Student: How can an antibody grip a helical surface that mixes small nonpolar residues and exposed backbone with charged side chains? The target is a SnoaL-like protein from Panacagrimonas perspica.

Target sequence: MSRNRETPLDKLLSAVQAGSVEGALAYLAPDARVRGSSEKQDTERPLAAFLRELIAGNPALVVRIRRSFRGGTRGVAQVTLDGLQSLPGSDAANVAGMWIDQAWVAVDRDGRIETLELHWCREQWARRREVHVHGPAAEAA

Starting Fv: VH: EVQLVQSGAEVKKPGSSVKVSCKASGYSLTKSVVHWVRQAPGQSLEWIGYIFQVQDKKDYNQKFKNRATLTVDNPTNTAYMELSSLRSEDTAFYYCVNQRGALLYWGQGTLVTVSS VL: DIQLTQSPSTLSASVGDRVTITCRASESIKMDGVNYLTWFQQKPGKAPKLLMYAASKLMSGVPSRFSGSGSGTEFTLTISSLQPDDFATYYCQQSLDKPYSFGQGTKVEVK

Here is the predicted structure of the unmutated complex.
């Protein structure tokens, strides 16, 4: 089943999974912004740059969409980013093989995303990083 | 594990067409970017185009835009590259390349020889 | 269109040698902090093998004697101590702008 309920956010996530920067950027409005990407505090930055970093930093990224829906003028996706090598906005030096659950909330207009908000538990991430850094050997991918 | 198996070598006459198949296992081609690349014997590689079916997108190197056609058959998980109006300069190994992130999975290549 | 020029075209070397291959792009292939340069290794009769992406990031399973450097328009692939398995042809490739393009290749052969 190739086409279901497709929002611009769903299309963006499919491109992130494929590693297609061109595909991801095609669904952005000019000057699209992302909020909530930083581990330490909420900041806002260019969405295009965030996506380029996410894709380039994670050659084997797996994007699992657990739920996707539209709430009014917003597209929402509950995702797991798995197979991480890096997470833009995190200072962690070694996250190879880690995963994170996030809610991605996009405001779109005319098929293009104007803003993206990332919602995730920073304390849980920090704990996972501490265990990961000091844990037993190799994660498998 | 992703594996790509391409159709066998072909000998074609100038002016004819060739259709090279690329069957994938281990991953759905509709969810990846599938590139086609060729390499003339002893020469470098040349990008032909791509198809990204989940976004309903394809694009071609302008050199091939009027002669190349890329498709994916979902039921068989097989990609196809058709090249028409063949000339001797089209003699090359043709590769399908499945892109998933920075990971690239190459088919074994298909030699297409164009001669009279 | 972005052209990539490699040098040298052919390089004769012995096991143990340090080998350096350069790739020059006709215009910058860096965007938003990412260099869209990939290095491939190809042996006769085989499809190219991906060595590194983003100019310097090694693929899993590639020996650490391989390294990449450079930014913008100038890039270098270095093999710190050449091994018998490293005699091959090496290509750089850019993926910033279509048509995606490859360097002409550098053949590393036995001295």
């Amino acid at each position: 089943m190739s086409r279901n309920r497709e929002t611009p956010l769903d299309k963006l996530l499919s491109a992130v999974q494929a590693g297609s920067v061109e595909g991801a950027l095609a669904y952005l409005a000019p000057d699209a912004r992302v909020r909530g990407s930083s581990e330490k505090q909420d900041t806002e930055r260019p969405l295009a740059a965030f996506l380029r970093e996410l894709i380039a930093g994670n050659p084997a990224l797996v994007v699992r969409i657990r739920r996707s829906f539209r709430g009014g003028t917003r597209g929402v996706a509950q995702v797991t980013l798995d197979g991480l090598q890096s997470l833009p906005g995190s200072d962690a030096a070694n996250v190879a093989g880690m995963w994170i659950d996030q809610a991605w909330v996009a405001v779109d207009r005319d098929g293009r995303i104007e803003t993206l908000e990332l919602h995730w538990c920073r304390e849980q991430w920090a704990r996972r990083r501490e265990v990961h850094v000091h844990g037993p050997a190799a994660e498998a991918a | 594990e992703v594996q790509l198996v391409q159709s066998g070598a072909e000998v074609k006459k100038p002016g004819s067409s060739v259709k090279v198949s690329c069957k994938a296992s281990g991953y759905s081609l509709t969810k990846s970017v599938v590139h086609w690349v060729r390499q003339a014997p002893g020469q470098s590689l040349e990008w032909i185009g791509y198809i990204f079916q989940v976004q309903d997108k394809k694009d071609y190197n302008q050199k091939f835009k009027n002669r190349a056609t890329l498709t994916v058959d979902n039921p068989t998980n097989t990609a196809y590259m058709e090249l028409s109006s063949l000339r001797s300069e089209d003699t090359a190994f043709y590769y399908c390349v499945n892109q998933r992130g920075a990971l690239l999975y190459w088919g074994q290549g298909t030699l297409v020889t164009v001669s009279s | 269109d972005i052209q990539l020029t490699q040098s040298p075209s052919t390089l004769s070397a012995s096991v143990g040698d340090r080998v350096t291959i350069t790739c020059r792009a006709s215009e910058s292939i860096k965007m938003d902090g990412v260099n869209y340069l990939t290095w491939f290794q190809q042996k006769p009769g085989k499809a190219p093998k991906l060595l590194m992406y983003a100019a310097s990031k090694l693929m899993s399973g590639v020996p650490s004697r391989f390294s990449g450097s450079g930014s913008g328009t100038e890039f270098t692939l270095t093999i710190s101590s050449l091994q018998p398995d490293d005699f091959a042809t090496y290509y750089c490739q850019q993926s910033l702008d279509k048509p995606y393009s490859f360097g002409q290749g550098t053949k590393v052969e036995v001295k």

Tutor: Every structure and outcome here is a model's prediction, untested by experiment. Numbering runs sequentially along each chain; H: and L: mark the antibody's heavy and light chains, and target residues have no prefix.

Student: Take L:L96I/L:Y100F. In CDR-L3, the leucine grazes Arg52 and the tyrosine grazes Glu22.

Tutor: Predicted binding is much weaker, with no reliable placement on the target. Such faint contacts don't explain the loss.

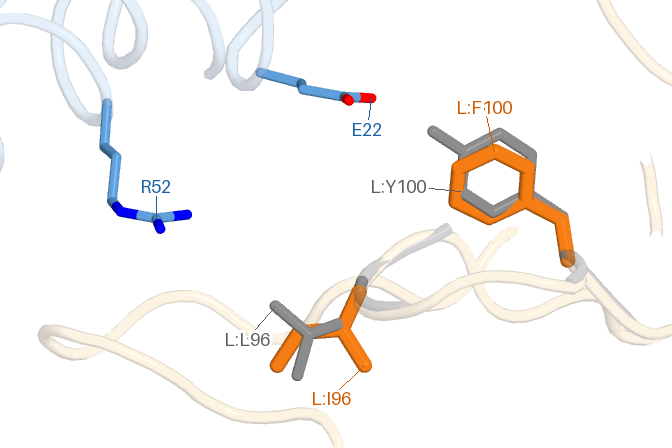
L:L96I/L:Y100F overlaid on the starting pose near Glu22 and Arg52, with old side chains gray, new ones orange and target residues blue. Dashes in these pictures mark polar contacts in a single prediction; only those that persist from model to model count as bonds in the text.

Student: What about H:Y50V/H:G101S/L:D32N? H:Tyr50 hydrogen-bonds to Glu22, H:Gly101 makes a backbone hydrogen bond with Ala18, and L:Asp32 forms a salt bridge with Arg52.

Tutor: Predicted affinity falls steeply, and the pose is uncertain. Valine lacks the hydroxyl and asparagine the charge, so both charged target residues may lose a partner.

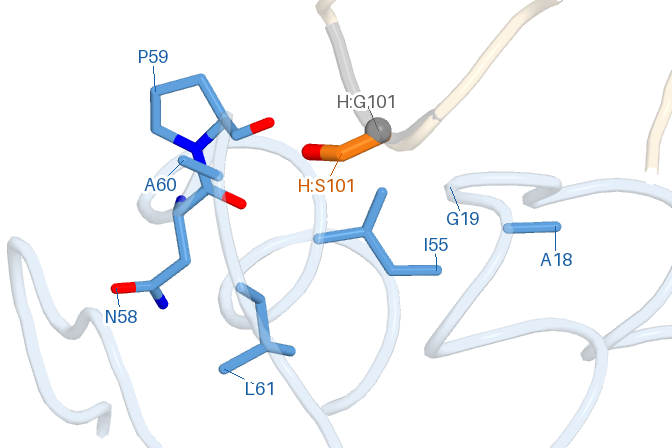
H:G101S overlaid on the starting pose near Ala18, Gly19 and Pro59.

Student: And H:Y50W/H:G101Y, at those same partners of Glu22 and Ala18?

Tutor: This mutant is predicted to be very damaging. No dependable complex emerges, though two larger side chains could plausibly crowd the site.

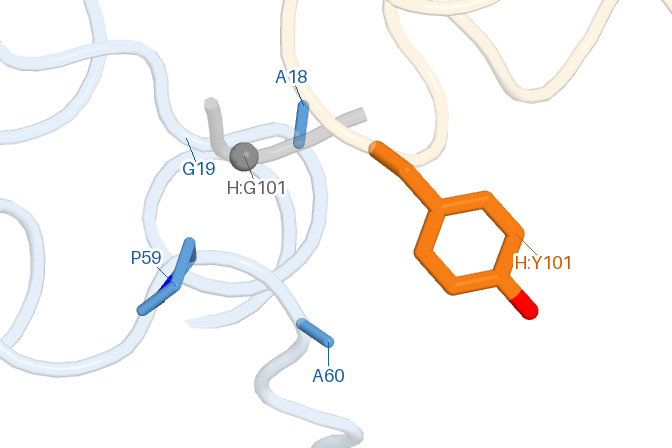
H:G101Y overlaid on the starting pose beside Ala18 and Pro59.

Student: H:G101D/H:L103F changes that CDR-H3 glycine and a leucine resting against Ala60.

Tutor: Predicted binding is far weaker than the start's, without a settled pose. Burying aspartate's charge may be costly, or phenylalanine may fit poorly.

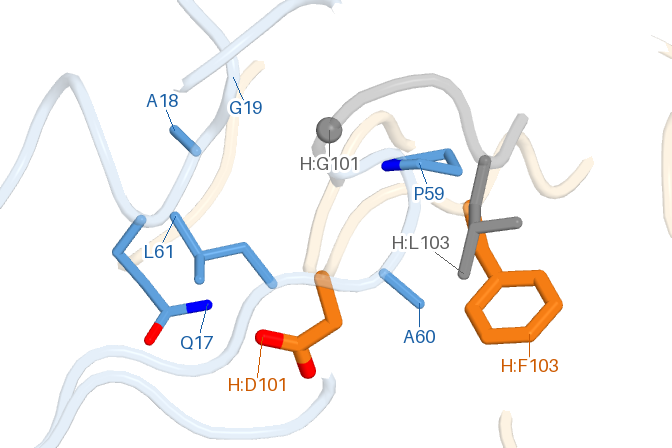
H:G101D/H:L103F overlaid on the starting pose near Ala18 and Ala60.

Student: How about H:G101V/H:A102Q? Beside the glycine's bond to Ala18, H:Ala102 lies against Pro59 and bonds to its backbone.

Tutor: Predicted affinity rises, making this the working design. Both backbone bonds survive. H:Val101 nestles among Gly19, Ile55, Pro59 and Leu61, while H:Gln102 adds a hydrogen bond to Ile55's backbone. Filling a nonpolar hollow and satisfying exposed backbone could each contribute.

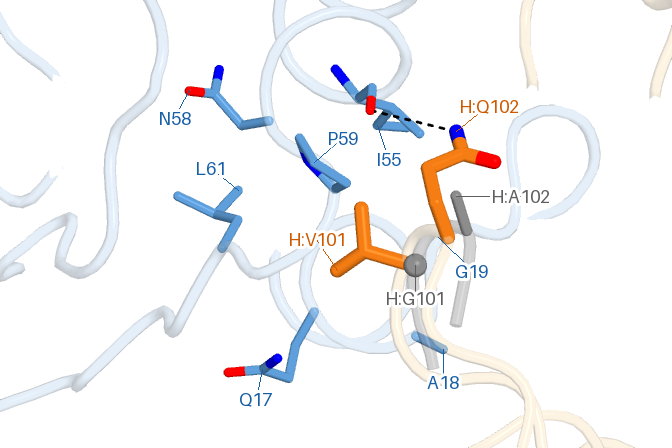
H:G101V/H:A102Q with Gly19, Ile55, Pro59 and Leu61.

Student: In H:S32R/L:K98R, the serine skims Ala18 and the lysine forms a salt bridge with Glu22.

Tutor: Against the new working design, predicted affinity falls sharply, leaving no trustworthy pose. L:Arg98 keeps the charge, so its shape, or the added bulk and charge of H:Arg32, may be responsible.

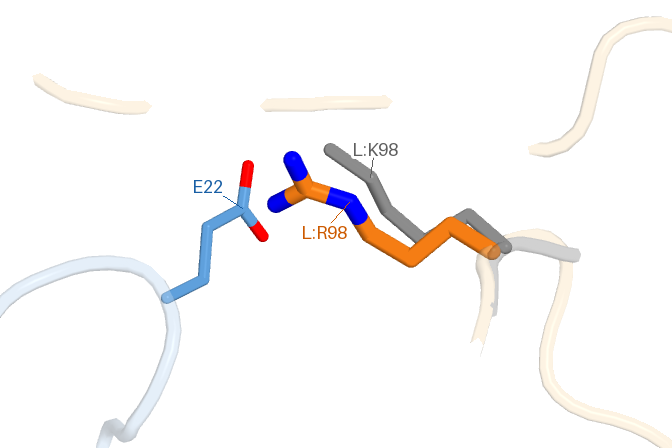
L:K98R overlaid on the working design's pose beside Glu22.

Student: What of H:F52L/H:V101I/H:L103I? H:Phe52 covers Ala15, Ala18 and Ser20, the valine occupies its hollow, and the leucine meets Ala60.

Tutor: Together they are predicted to be highly damaging. H:Leu52 hardly reaches the target, H:Ile101 loses the Ala18 bond and Ile55 contact, and H:Ile103 still meets Ala60. Shape seems to matter beyond hydrophobicity.

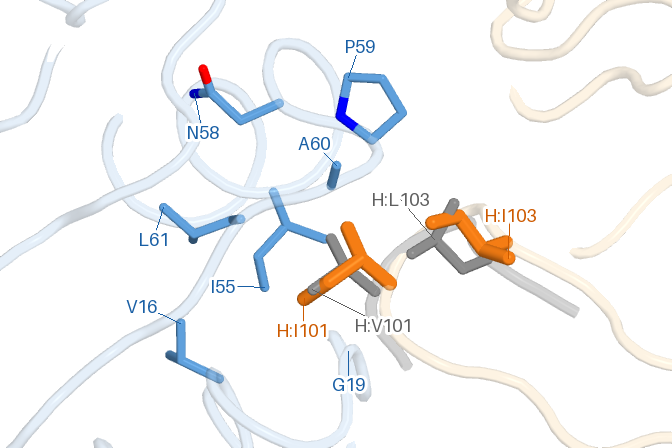
H:V101I/H:L103I near Gly19, Pro59, Ala60 and Leu61.

Student: And H:Q55L/H:R100I? H:Gln55 bonds to the backbones of Lys11 and Gly23 and touches Tyr27; H:Arg100 only brushes the surface around Ala18 and Pro59.

Tutor: Predicted binding is stronger, and both edits are kept. H:Leu55 lies against Lys11 and Ala15, while H:Ile100 stays peripheral. Nonpolar packing may outweigh hydrogen bonds that compete with water, though removing the arginine could also help.

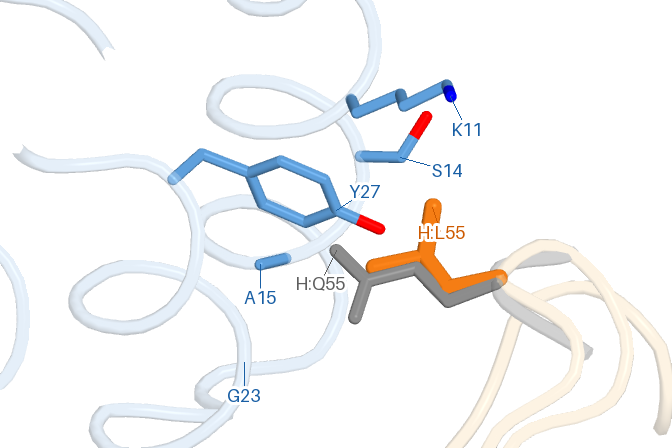
H:Q55L among Lys11, Ala15, Gly23 and Tyr27.

Student: L:Y36F/L:K98N changes a tyrosine hydrogen-bonded to Arg52 and the lysine paired with Glu22.

Tutor: There is a large fall in predicted affinity. L:Phe36 touches Arg52 without the bond, and L:Asn98 finds no consistent partner. Either lost polar interaction could account for it.

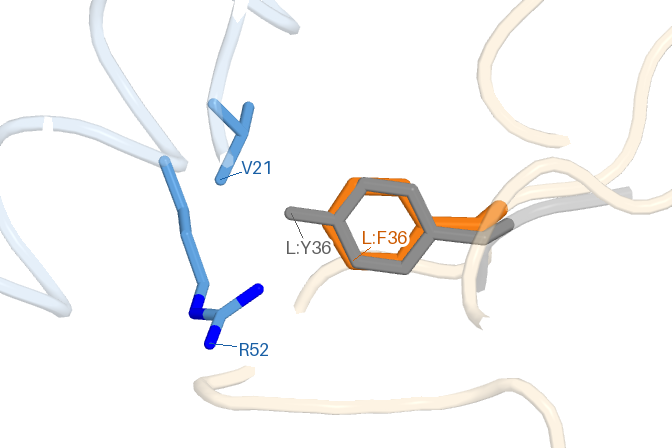
L:Y36F beside Val21 and Arg52.

Student: Consider H:Q102M/L:M31Y. The glutamine holds Ile55's backbone and Pro59; the methionine leans on Arg52.

Tutor: Predicted binding becomes much weaker. H:Met102 keeps the Pro59 contacts but loses the Ile55 bond. L:Tyr31 still meets Arg52, yet L:Tyr36 stops packing there, so both regions may suffer.

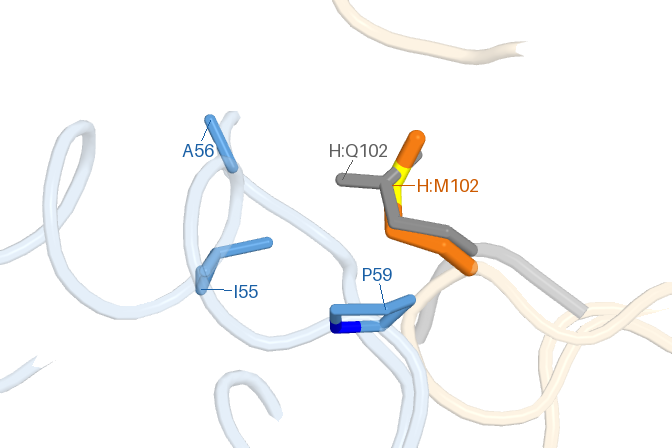
H:Q102M with Ile55, Ala56 and Pro59.

Student: What happens with H:F52Q/L:V34T? The ring spans Ala15, Ala18 and Ser20, and the valine contacts Arg52 and Ala56.

Tutor: The pair is predicted to be severely damaging, and its placement is unclear. Both edits put polar groups beside alanines, probably spoiling nonpolar packing.

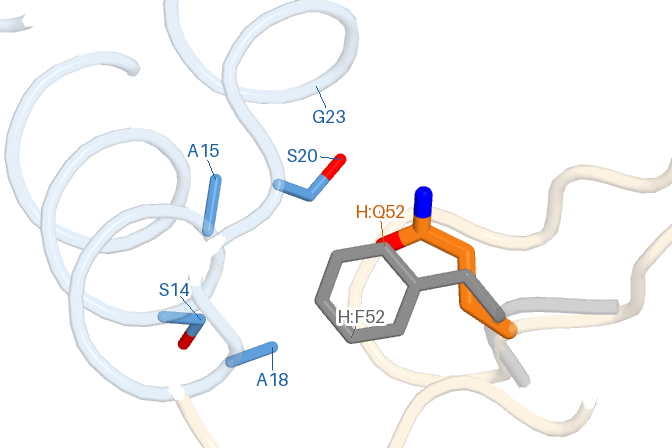
H:F52Q overlaid on the working design's pose near Ala15, Ala18 and Ser20.

Student: And L:M31T/L:D32H/L:K57R? The methionine touches Arg52, the aspartate pairs with its charge, and the lysine grazes Ala56.

Tutor: Predicted affinity falls a long way. L:Thr31 and L:His32 still reach Arg52, and L:Arg57 remains marginal. The salt bridge and L:Tyr36's packing disappear, suggesting that Arg52 needs more than contact alone.

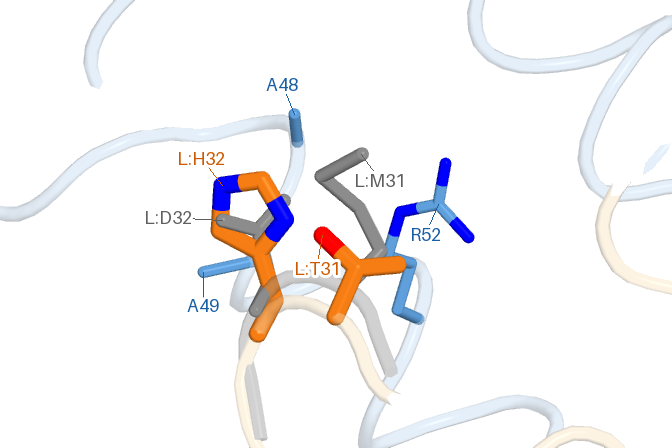
L:M31T/L:D32H near Ala49 and Arg52.

Student: In H:V54E/H:K57M/L:Y53S, the valine skims Ser14 and the lysine forms a salt bridge with Glu22. The framework tyrosine bonds to Ala56's backbone and rests on Pro59.

Tutor: This mutant is predicted to be advantageous and becomes the working design. H:Glu54 hydrogen-bonds to Ser14, H:Met57 lies across Glu22 and Gly23, and L:Ser53 scarcely reaches Pro59. Elsewhere, H:Val101 gains a backbone bond with Gln17, and L:Lys57 meets Gly57. The interface may resettle enough to repay the lost interactions, but no single edit can be credited.

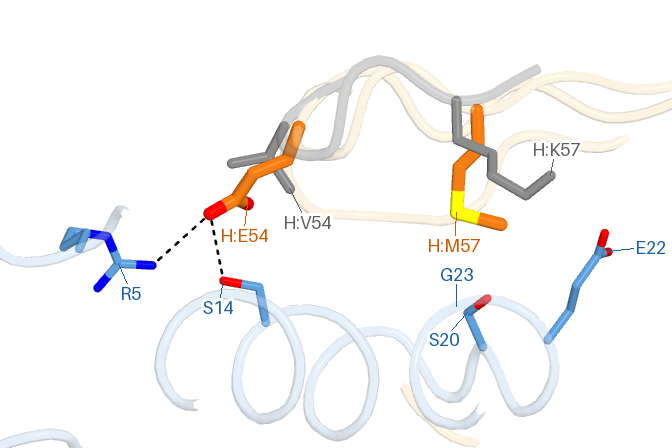
H:V54E/H:K57M with Ser14, Glu22 and Gly23.

Student: What about H:K31I/H:E54N? The lysine brushes Ala18, and the glutamate has that Ser14 bond.

Tutor: It is predicted to be tolerated, with essentially no change, so the working design stays. H:Ile31 and H:Asn54 make only glancing contact, which suggests the Ser14 bond contributes little.

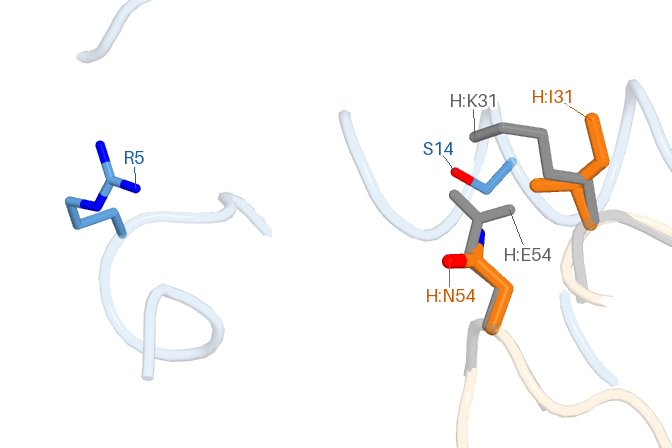
H:K31I/H:E54N near Arg5 and Ser14.

Student: Which design is best overall?

Tutor: The one carrying H:V54E/H:Q55L/H:K57M/H:R100I/H:G101V/H:A102Q/L:Y53S. Its predicted binding is far stronger than the start's, and its interface is modelled with confidence.

Final Fv: VH: EVQLVQSGAEVKKPGSSVKVSCKASGYSLTKSVVHWVRQAPGQSLEWIGYIFQELDMKDYNQKFKNRATLTVDNPTNTAYMELSSLRSEDTAFYYCVNQIVQLLYWGQGTLVTVSS VL: DIQLTQSPSTLSASVGDRVTITCRASESIKMDGVNYLTWFQQKPGKAPKLLMSAASKLMSGVPSRFSGSGSGTEFTLTISSLQPDDFATYYCQQSLDKPYSFGQGTKVEVK

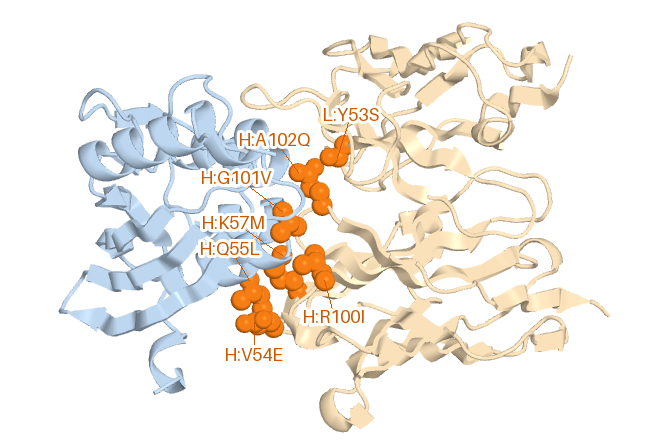
The final complex, with the target pale blue, the binder pale orange and changed side chains as orange spheres.

Student: So what does this target want from a binder?

Tutor: The edits come in groups, so individual preferences are inferences. In CDR-H3, the predictions favor compact, nonpolar H:Val101 between Gly19 and Leu61, with H:Gln102's amide reaching exposed backbone. Around Ala15 they favor hydrophobic cover from aromatic H:Phe52 and aliphatic H:Leu55. Glu22 and Arg52 each appear to want an opposite charge plus a tyrosine hydroxyl: L:Lys98 and H:Tyr50 for the glutamate, L:Asp32 and L:Tyr36 for the arginine. Heavy-chain positions 31 and 54 look more permissive.

The predictions argue against stripping those charges or hydroxyls, replacing H:Phe52's ring, or putting a polar side chain, or one larger than valine, at heavy-chain position 101.